The target is purine catabolism protein PucB from Nitrososphaerota.

Target sequence: MKDLYRHGHHVVVLSRFSVVVLAAGGSRRMGSNKLLKTLSGKPLVSWSVEAALSSGCAEVVVVVGHEAERVKGALPPGVRPVVNKEWGAGISSSIKRGVQEISQDSEAVVIMVADQPLVHPAIPALLASLVLQGGHPLSCASVKGEPRNPAAFHRSLYNELLGLEGDRGAKSVIFRHLPEAALLEVPEDMLMDVDTLEDLERLTKP

Starting nanobody, numbered sequentially along the chain: QVQLVESGGGLVQPGRSLRLSCAASGYPVDAPLMAWYRQAPGKQRELVASIFIDGFTLYADSVKGRFTISRDNGKNTVYLQMNSLKPEDTAVYYCNVNLDDYWGQGTQVTVSS

Here is the predicted structure of the unmutated complex.
């Protein structure tokens, strides 16, 4: 019940943003689906999804593809999994599939990737705030001034996201609007990707 | 009804300190995110500091090391301790609770020699 509240004569919606977690990719470098590997007692995918659920957003859409039923089985409750049958075409197809599923009432979308297990729930919330309260058309996590995932997009950019092609993800949309974008500088460790077994082992060592 | 009351601003000389407070009523006491924004005349509102319910904080680079955000989770009250103030910190300071579009009147901070 943390994600909804009301007061007085006005309904104050607890959150006005949706989160899309991209969890559709294959795991060729690990020999098996990395999202199902255990990190600190939970499947890898669960960390980013739980961060999304704790961010105060209105909904969490999880885009699955490779081994969709197994990944769905690893998700915490409270999310809407959707299958991207075109997951082999690259990350742009997964972004489009997720944006197609978000509520029509959504005022901003935060795109998160499932292989960044250390992203704190405050990050999607702050990225959304920079769009909704700060007036930016988009915002990105940033390390040393370089845009990274996650990124948030105002609803005015949804049609650009739905028009993505190729394997570049949202980079073309980010580049087009970069002069007005907000960059949220975060610790680099927070954005660590897990791509290999060595990456996973580094996260579990003292 | 929702009410946000910022206080603690004032006119101070560079190098001095101020402590801002924001009392939020009409919100759940466990709002996930509380933040301070500031807006100087003719500029966009900018994020200054944020604090999540678990105590996680993030600061704008321009205030890091000088400002400290804190919250009282039992009361939906957020504070901003501002040390080593500079003329560039001059702005109206606003608190925000849980990404709400509702804003209080703010509190003016003016740093002038």

Nothing here is measured in a lab: every structure and outcome is a computed prediction.

Were the binder to take on Phe56 to Gly and Leu58 to Phe, the predicted result would be a large loss of binding. In the parent, here the starting nanobody, both residues belong to CDR2. Phe56 lies against the target's His120, Ala122 and Met190, and Leu58 against its Leu126 and Leu184. Glycine removes a broad nonpolar surface, while a new ring at 58 may crowd its neighbours. The design has no reliable placement on the target, and either substitution could be responsible.

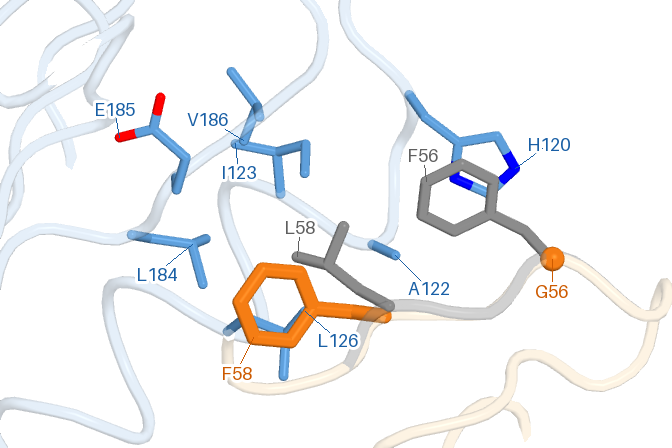
Phe56 to Gly and Leu58 to Phe on the parent's pose near His120, Ala122, Leu126 and Leu184, with old side chains gray, new ones orange and target residues blue. Each close-up shows one of several predicted models, with close polar atoms joined by dashes; only those that persist from model to model count as bonds in the text.

Within the binder, Gly26 to Ser together with Phe52 to Tyr leaves predicted affinity about the same. Gly26 in CDR1 only grazes the target's Arg6, and serine finds no lasting partner. In CDR2, Tyr52 keeps the old ring's contacts with the target's His120, Pro121 and Ala122 and adds a hydrogen bond to the backbone of its Ser54. The binder shifts, bringing Phe56 against the target's Ile123, but the extra contacts bring no net gain and the parent stays.

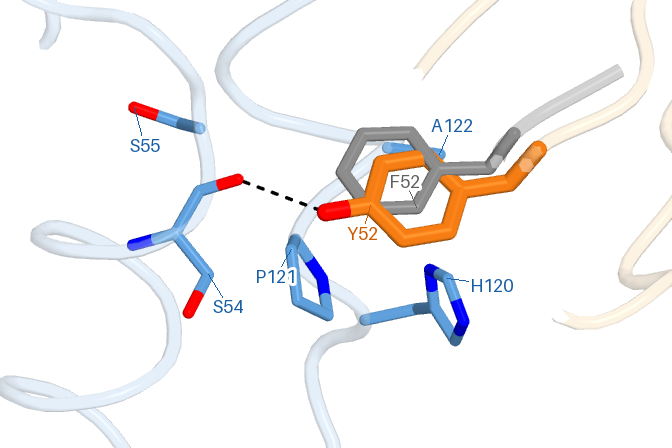
Phe52 to Tyr beside the target's Ser54, His120, Pro121 and Ala122.

With Gly26 to Arg and Asp101 to Tyr, the binder is expected to bind about as before. Arg26 makes no stable contact. In CDR3, Asp101 forms a salt bridge with the target's Arg16 and a hydrogen bond with its Gln133, whereas tyrosine rests against Arg16 and hydrogen-bonds to the target's Glu107. The binder's Trp103 gains a bond to Gln133. The salt bridge therefore looks replaceable, though neither substitution is kept.

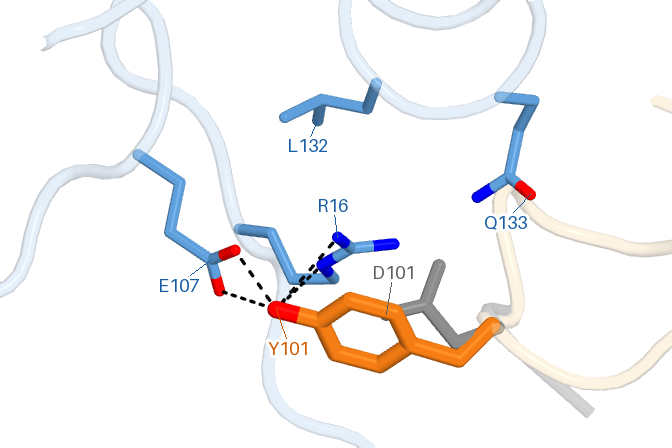
Asp101 to Tyr among the target's Arg16, Glu107, Leu132 and Gln133.

According to the prediction, Tyr27 to Phe makes the binder no better or worse at holding the target. Without its hydroxyl, this CDR1 ring no longer settles against the target's Tyr5. Elsewhere, the binder's Leu47 gains contact with the target's Leu130, and Asp101 loses its bond to Gln133. The pairing of the two tyrosines appears to contribute little, and the parent is unchanged.

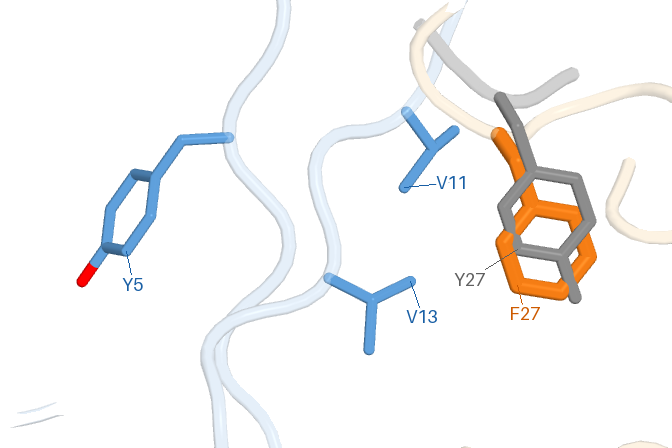
Tyr27 to Phe near the target's Tyr5, Val11 and Val13.

For Ile53 to Phe with Asp54 to Asn, the computed outcome is a large loss of binding. In the parent's CDR2, Ile53 has no consistent target contact, while Asp54 hydrogen-bonds to the target's His120. Asparagine keeps the shape of aspartate but drops its charge, which may weaken that pairing. The larger residue at 53 could equally distort the loop. No dependable pose emerges, and the two explanations cannot be separated.

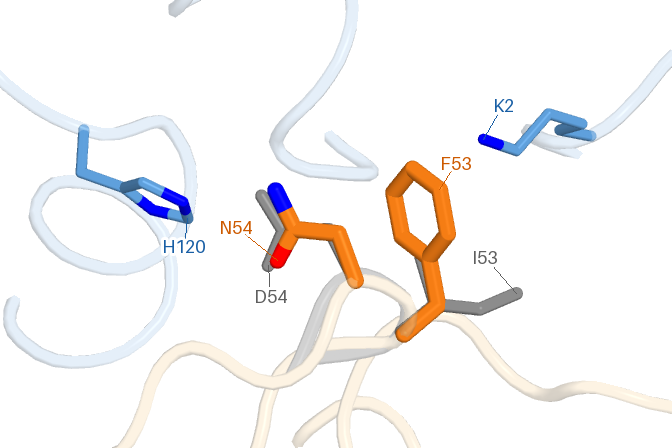
Ile53 to Phe and Asp54 to Asn on the parent's pose, with the target's Lys2 and His120.

Once Gly26 to Leu and Ser50 to Ile are made, the binder is predicted to grip more loosely than the parent. Leu26 stays largely clear of the target. Ile50 in CDR2 touches the target's Leu126, as serine does, but the binder moves: its Leu33 loses the target's Ala125 and Leu126, and Asp101 loses its bond to Gln133. Since position 26 has accepted other side chains, crowding by the branched isoleucine is the likelier cause, although it is not tested alone.

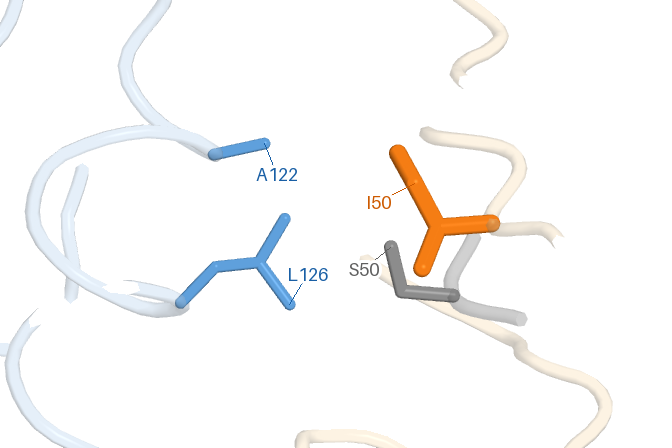
Ser50 to Ile beside the target's Ala122 and Leu126.

Were the binder to adopt Phe52 to Val and Asn98 to Phe, predicted binding would scarcely change. Valine retains the target's His120 but falls short of Pro121 and Ala122, while position 98 in CDR3 trades the target's Leu14 for Tyr5. In the shifted pose, the binder's Gln44 and Asp61 reach the target's His136 and Glu185, respectively, and Leu33, Leu58 and Asp101 each give up a contact. Gains may offset losses, so the ring at 52 is not necessarily idle. The parent remains.

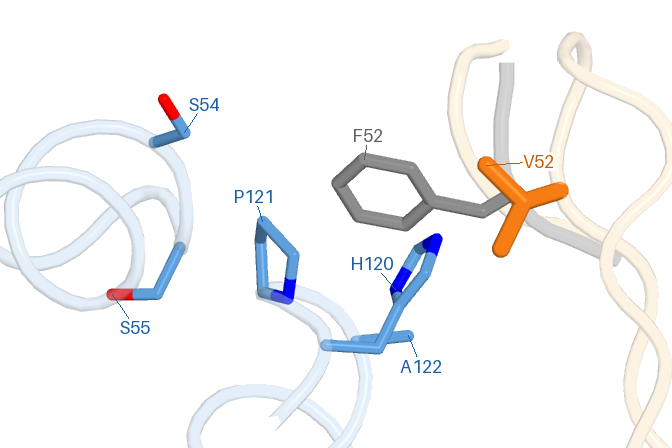
Phe52 to Val near the target's His120, Pro121 and Ala122.

Within the binder's CDR1, Leu33 to Pro decreases predicted affinity. Leucine spans the target's Ala125 and Leu126 on a helix, whereas the shorter proline reaches only Ala125. The pose moves, and new contacts from the binder's Asp61 to Glu185 and Trp103 to Gln133 do not compensate. Lost nonpolar packing on Leu126 is a plausible cause, as is the constraint proline places on the backbone.

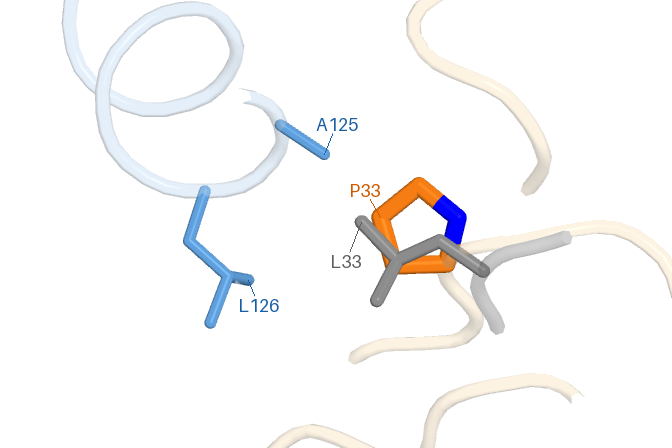
Leu33 to Pro against the target's Ala125 and Leu126.

Carrying Gly26 to Phe alone, the binder is expected to bind much as the parent does. The ring merely brushes the target's Val11, much as glycine brushes Arg6. The binder's Leu47 picks up the target's Leu130 and Trp103 bonds to its Gln133, without a net benefit. Position 26 seems too peripheral for even a large side chain to matter, and glycine stays.

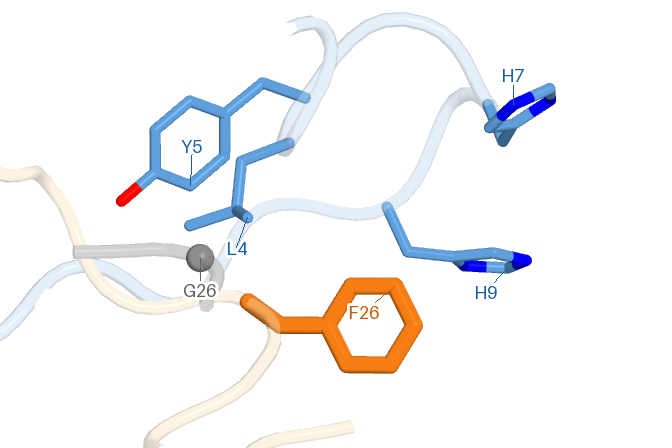
Gly26 to Phe near the target's Leu4, Tyr5, His7 and His9.

According to the prediction, Asp54 to Val with Phe56 to Ala makes the binder far worse at holding the target. Valine cannot supply the hydrogen bond to the target's His120, and alanine is too small to cover His120, Ala122 and Met190 as the ring does. The model cannot place this design with confidence. That suggests this part of CDR2 is an anchor, without showing which residue matters more.

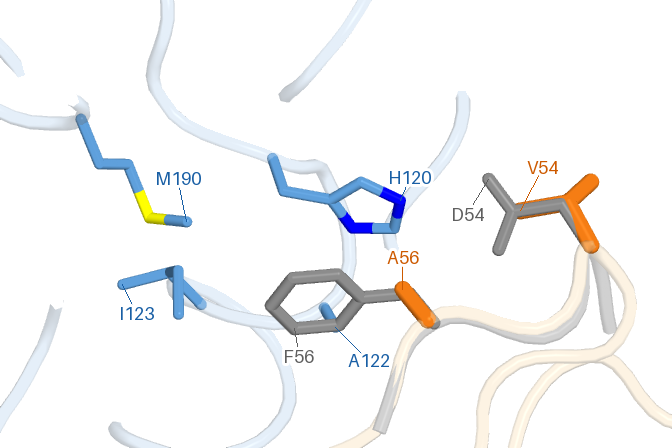
Asp54 to Val and Phe56 to Ala on the parent's pose, near the target's His120, Ala122 and Met190.

The predicted outcome of Asp54 to Tyr with Asp100 to Trp is a steep drop in binding. Asp100 in CDR3 only skims the target's Val12 and Gln133 in the parent, while Asp54 holds His120. Two small acids become bulky aromatics, and no trustworthy pose results. Every design that replaces Asp54 fares badly, which points toward that residue, but each also carries a second substitution.

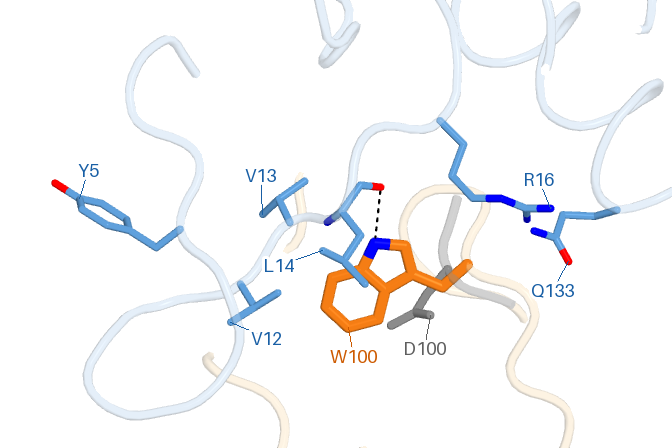
Asp100 to Trp on the parent's pose, near the target's Val12, Arg16 and Gln133.

Once Ser50 to Tyr is made, the binder is expected to grip far more loosely than the parent. Tyrosine still touches the target's Leu126, but the binder shifts and its Leu33 loses hold of that same leucine. This echoes the isoleucine design, now with position 50 changed alone. A small residue probably suits this spot because it leaves room for Leu33 to reach the helix.

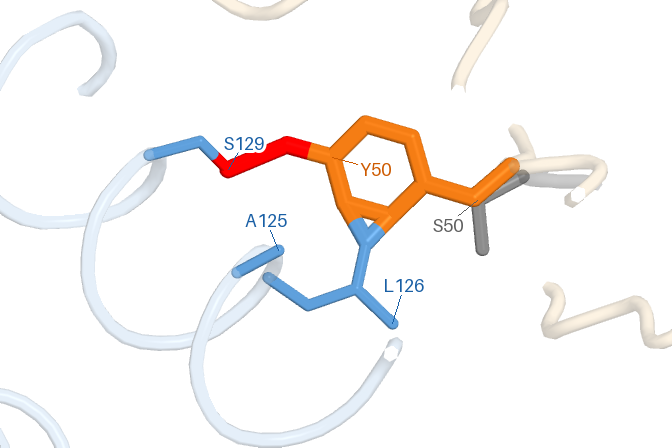
Ser50 to Tyr beside the target's Ala125, Leu126 and Ser129.

Were the binder to take on Ala31 to Ser and Asp101 to Arg, the predicted result would be improved binding. Position 31 in CDR1 has no regular target contact in either form. Arg101 exchanges the aspartate's bonds to Arg16 and Gln133 for a salt bridge with the target's Glu107, and lies against Arg16 despite their shared positive charge. The binder's Tyr37 gains packing on the target's Gln133, and Leu99 on its Ala128. The new salt bridge may help, but neither substitution is isolated. Both carry forward into the new parent.

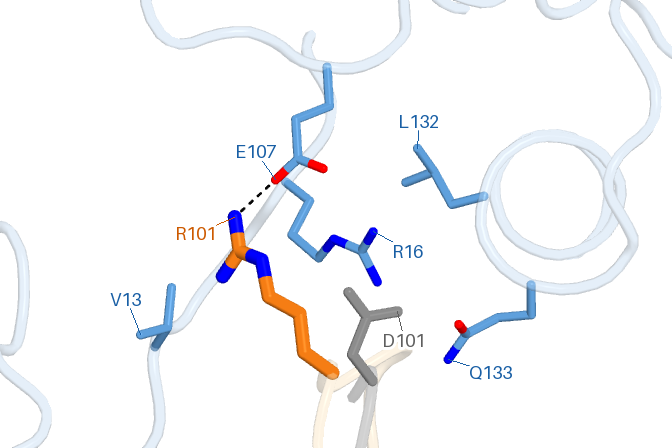
Asp101 to Arg among the target's Arg16, Glu107, Leu132 and Gln133.

Within this binder, Phe56 to Arg sharply decreases predicted affinity. A flexible, charged side chain replaces the ring covering the target's His120, Ala122 and Met190, and no convincing pose survives. This single substitution shows that position 56 matters in the model. Together with the glycine and alanine designs, it suggests that this patch needs both bulk and nonpolar character. Phe56 is retained.

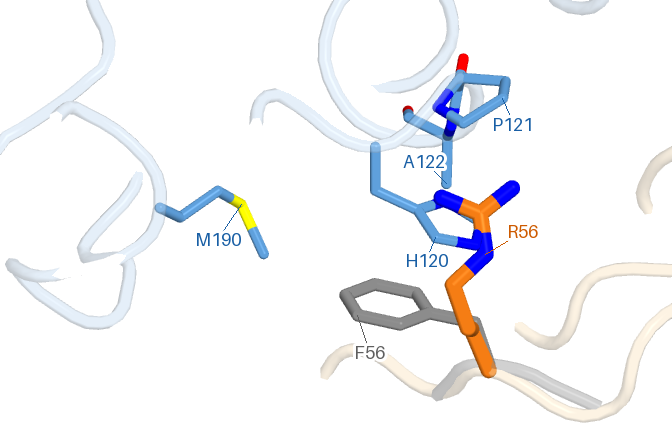
Phe56 to Arg on the parent's pose, near the target's His120, Pro121, Ala122 and Met190.

With Met34 to Ser, the binder is predicted to bind far more readily than the parent. Neither side chain at this CDR1 position has a steady target contact. Elsewhere, the binder's Tyr37 moves its hydrogen bond from the target's Ser129 to Gln133, which Arg45 now bonds as well. Leu33 leaves Ala125, Leu58 leaves Leu126, and Asp61 approaches the like-charged Glu185. These contacts do not readily explain so large a gain; the smaller residue may act indirectly by letting the loops settle differently. Ser34 is kept.

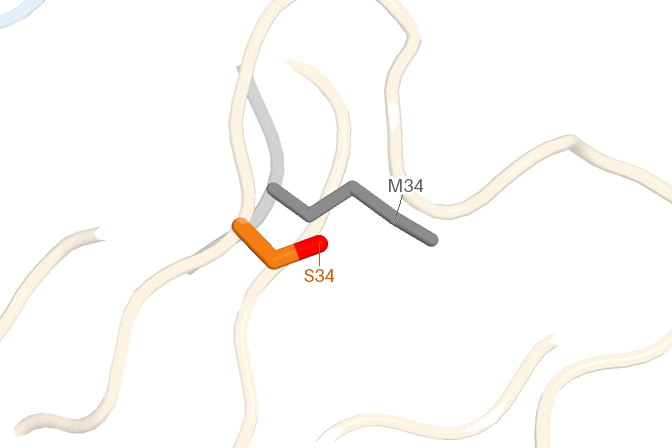
Met34 to Ser, with no target residue close enough to be drawn.

The best design overall combines Ala31 to Ser, Met34 to Ser and Asp101 to Arg. It is predicted to bind far better than the starting nanobody, with a confidently modelled interface.

Final sequence: QVQLVESGGGLVQPGRSLRLSCAASGYPVDSPLSAWYRQAPGKQRELVASIFIDGFTLYADSVKGRFTISRDNGKNTVYLQMNSLKPEDTAVYYCNVNLDRYWGQGTQVTVSS

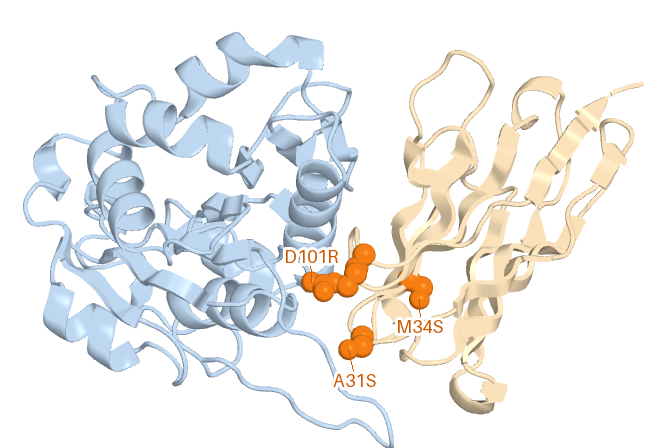
The final complex, with the target pale blue, the binder pale orange and the side chains that differ from the start as orange spheres.

Against this target, the predictions favor a binder whose CDR2 covers the patch around His120, Ala122 and Met190. A large nonpolar ring at binder position 56 has the clearest support, and Asp54 is worth preserving for its bond to His120, though that evidence comes from paired substitutions. The target's Leu126 is best met by the binder's Leu33 and Leu47, with a small serine at 50.

Further along that helix, the favored design offers the target's Gln133 hydrogen bonds from framework Tyr37 and Arg45. In CDR3, Leu99 packs against the target's Phe17, Ser129 and Leu132, and Asp100 pairs with its Arg16. Arg101, whose salt bridge to Glu107 is absent from the final model, is favored only in company with Ser31. Ser34 helps without touching the target. Binder positions 26, 27 and 52 appear more forgiving. The predictions argue against shrinking or charging position 56, adding bulk at 50, placing proline at 33 and giving up the aspartate at 54.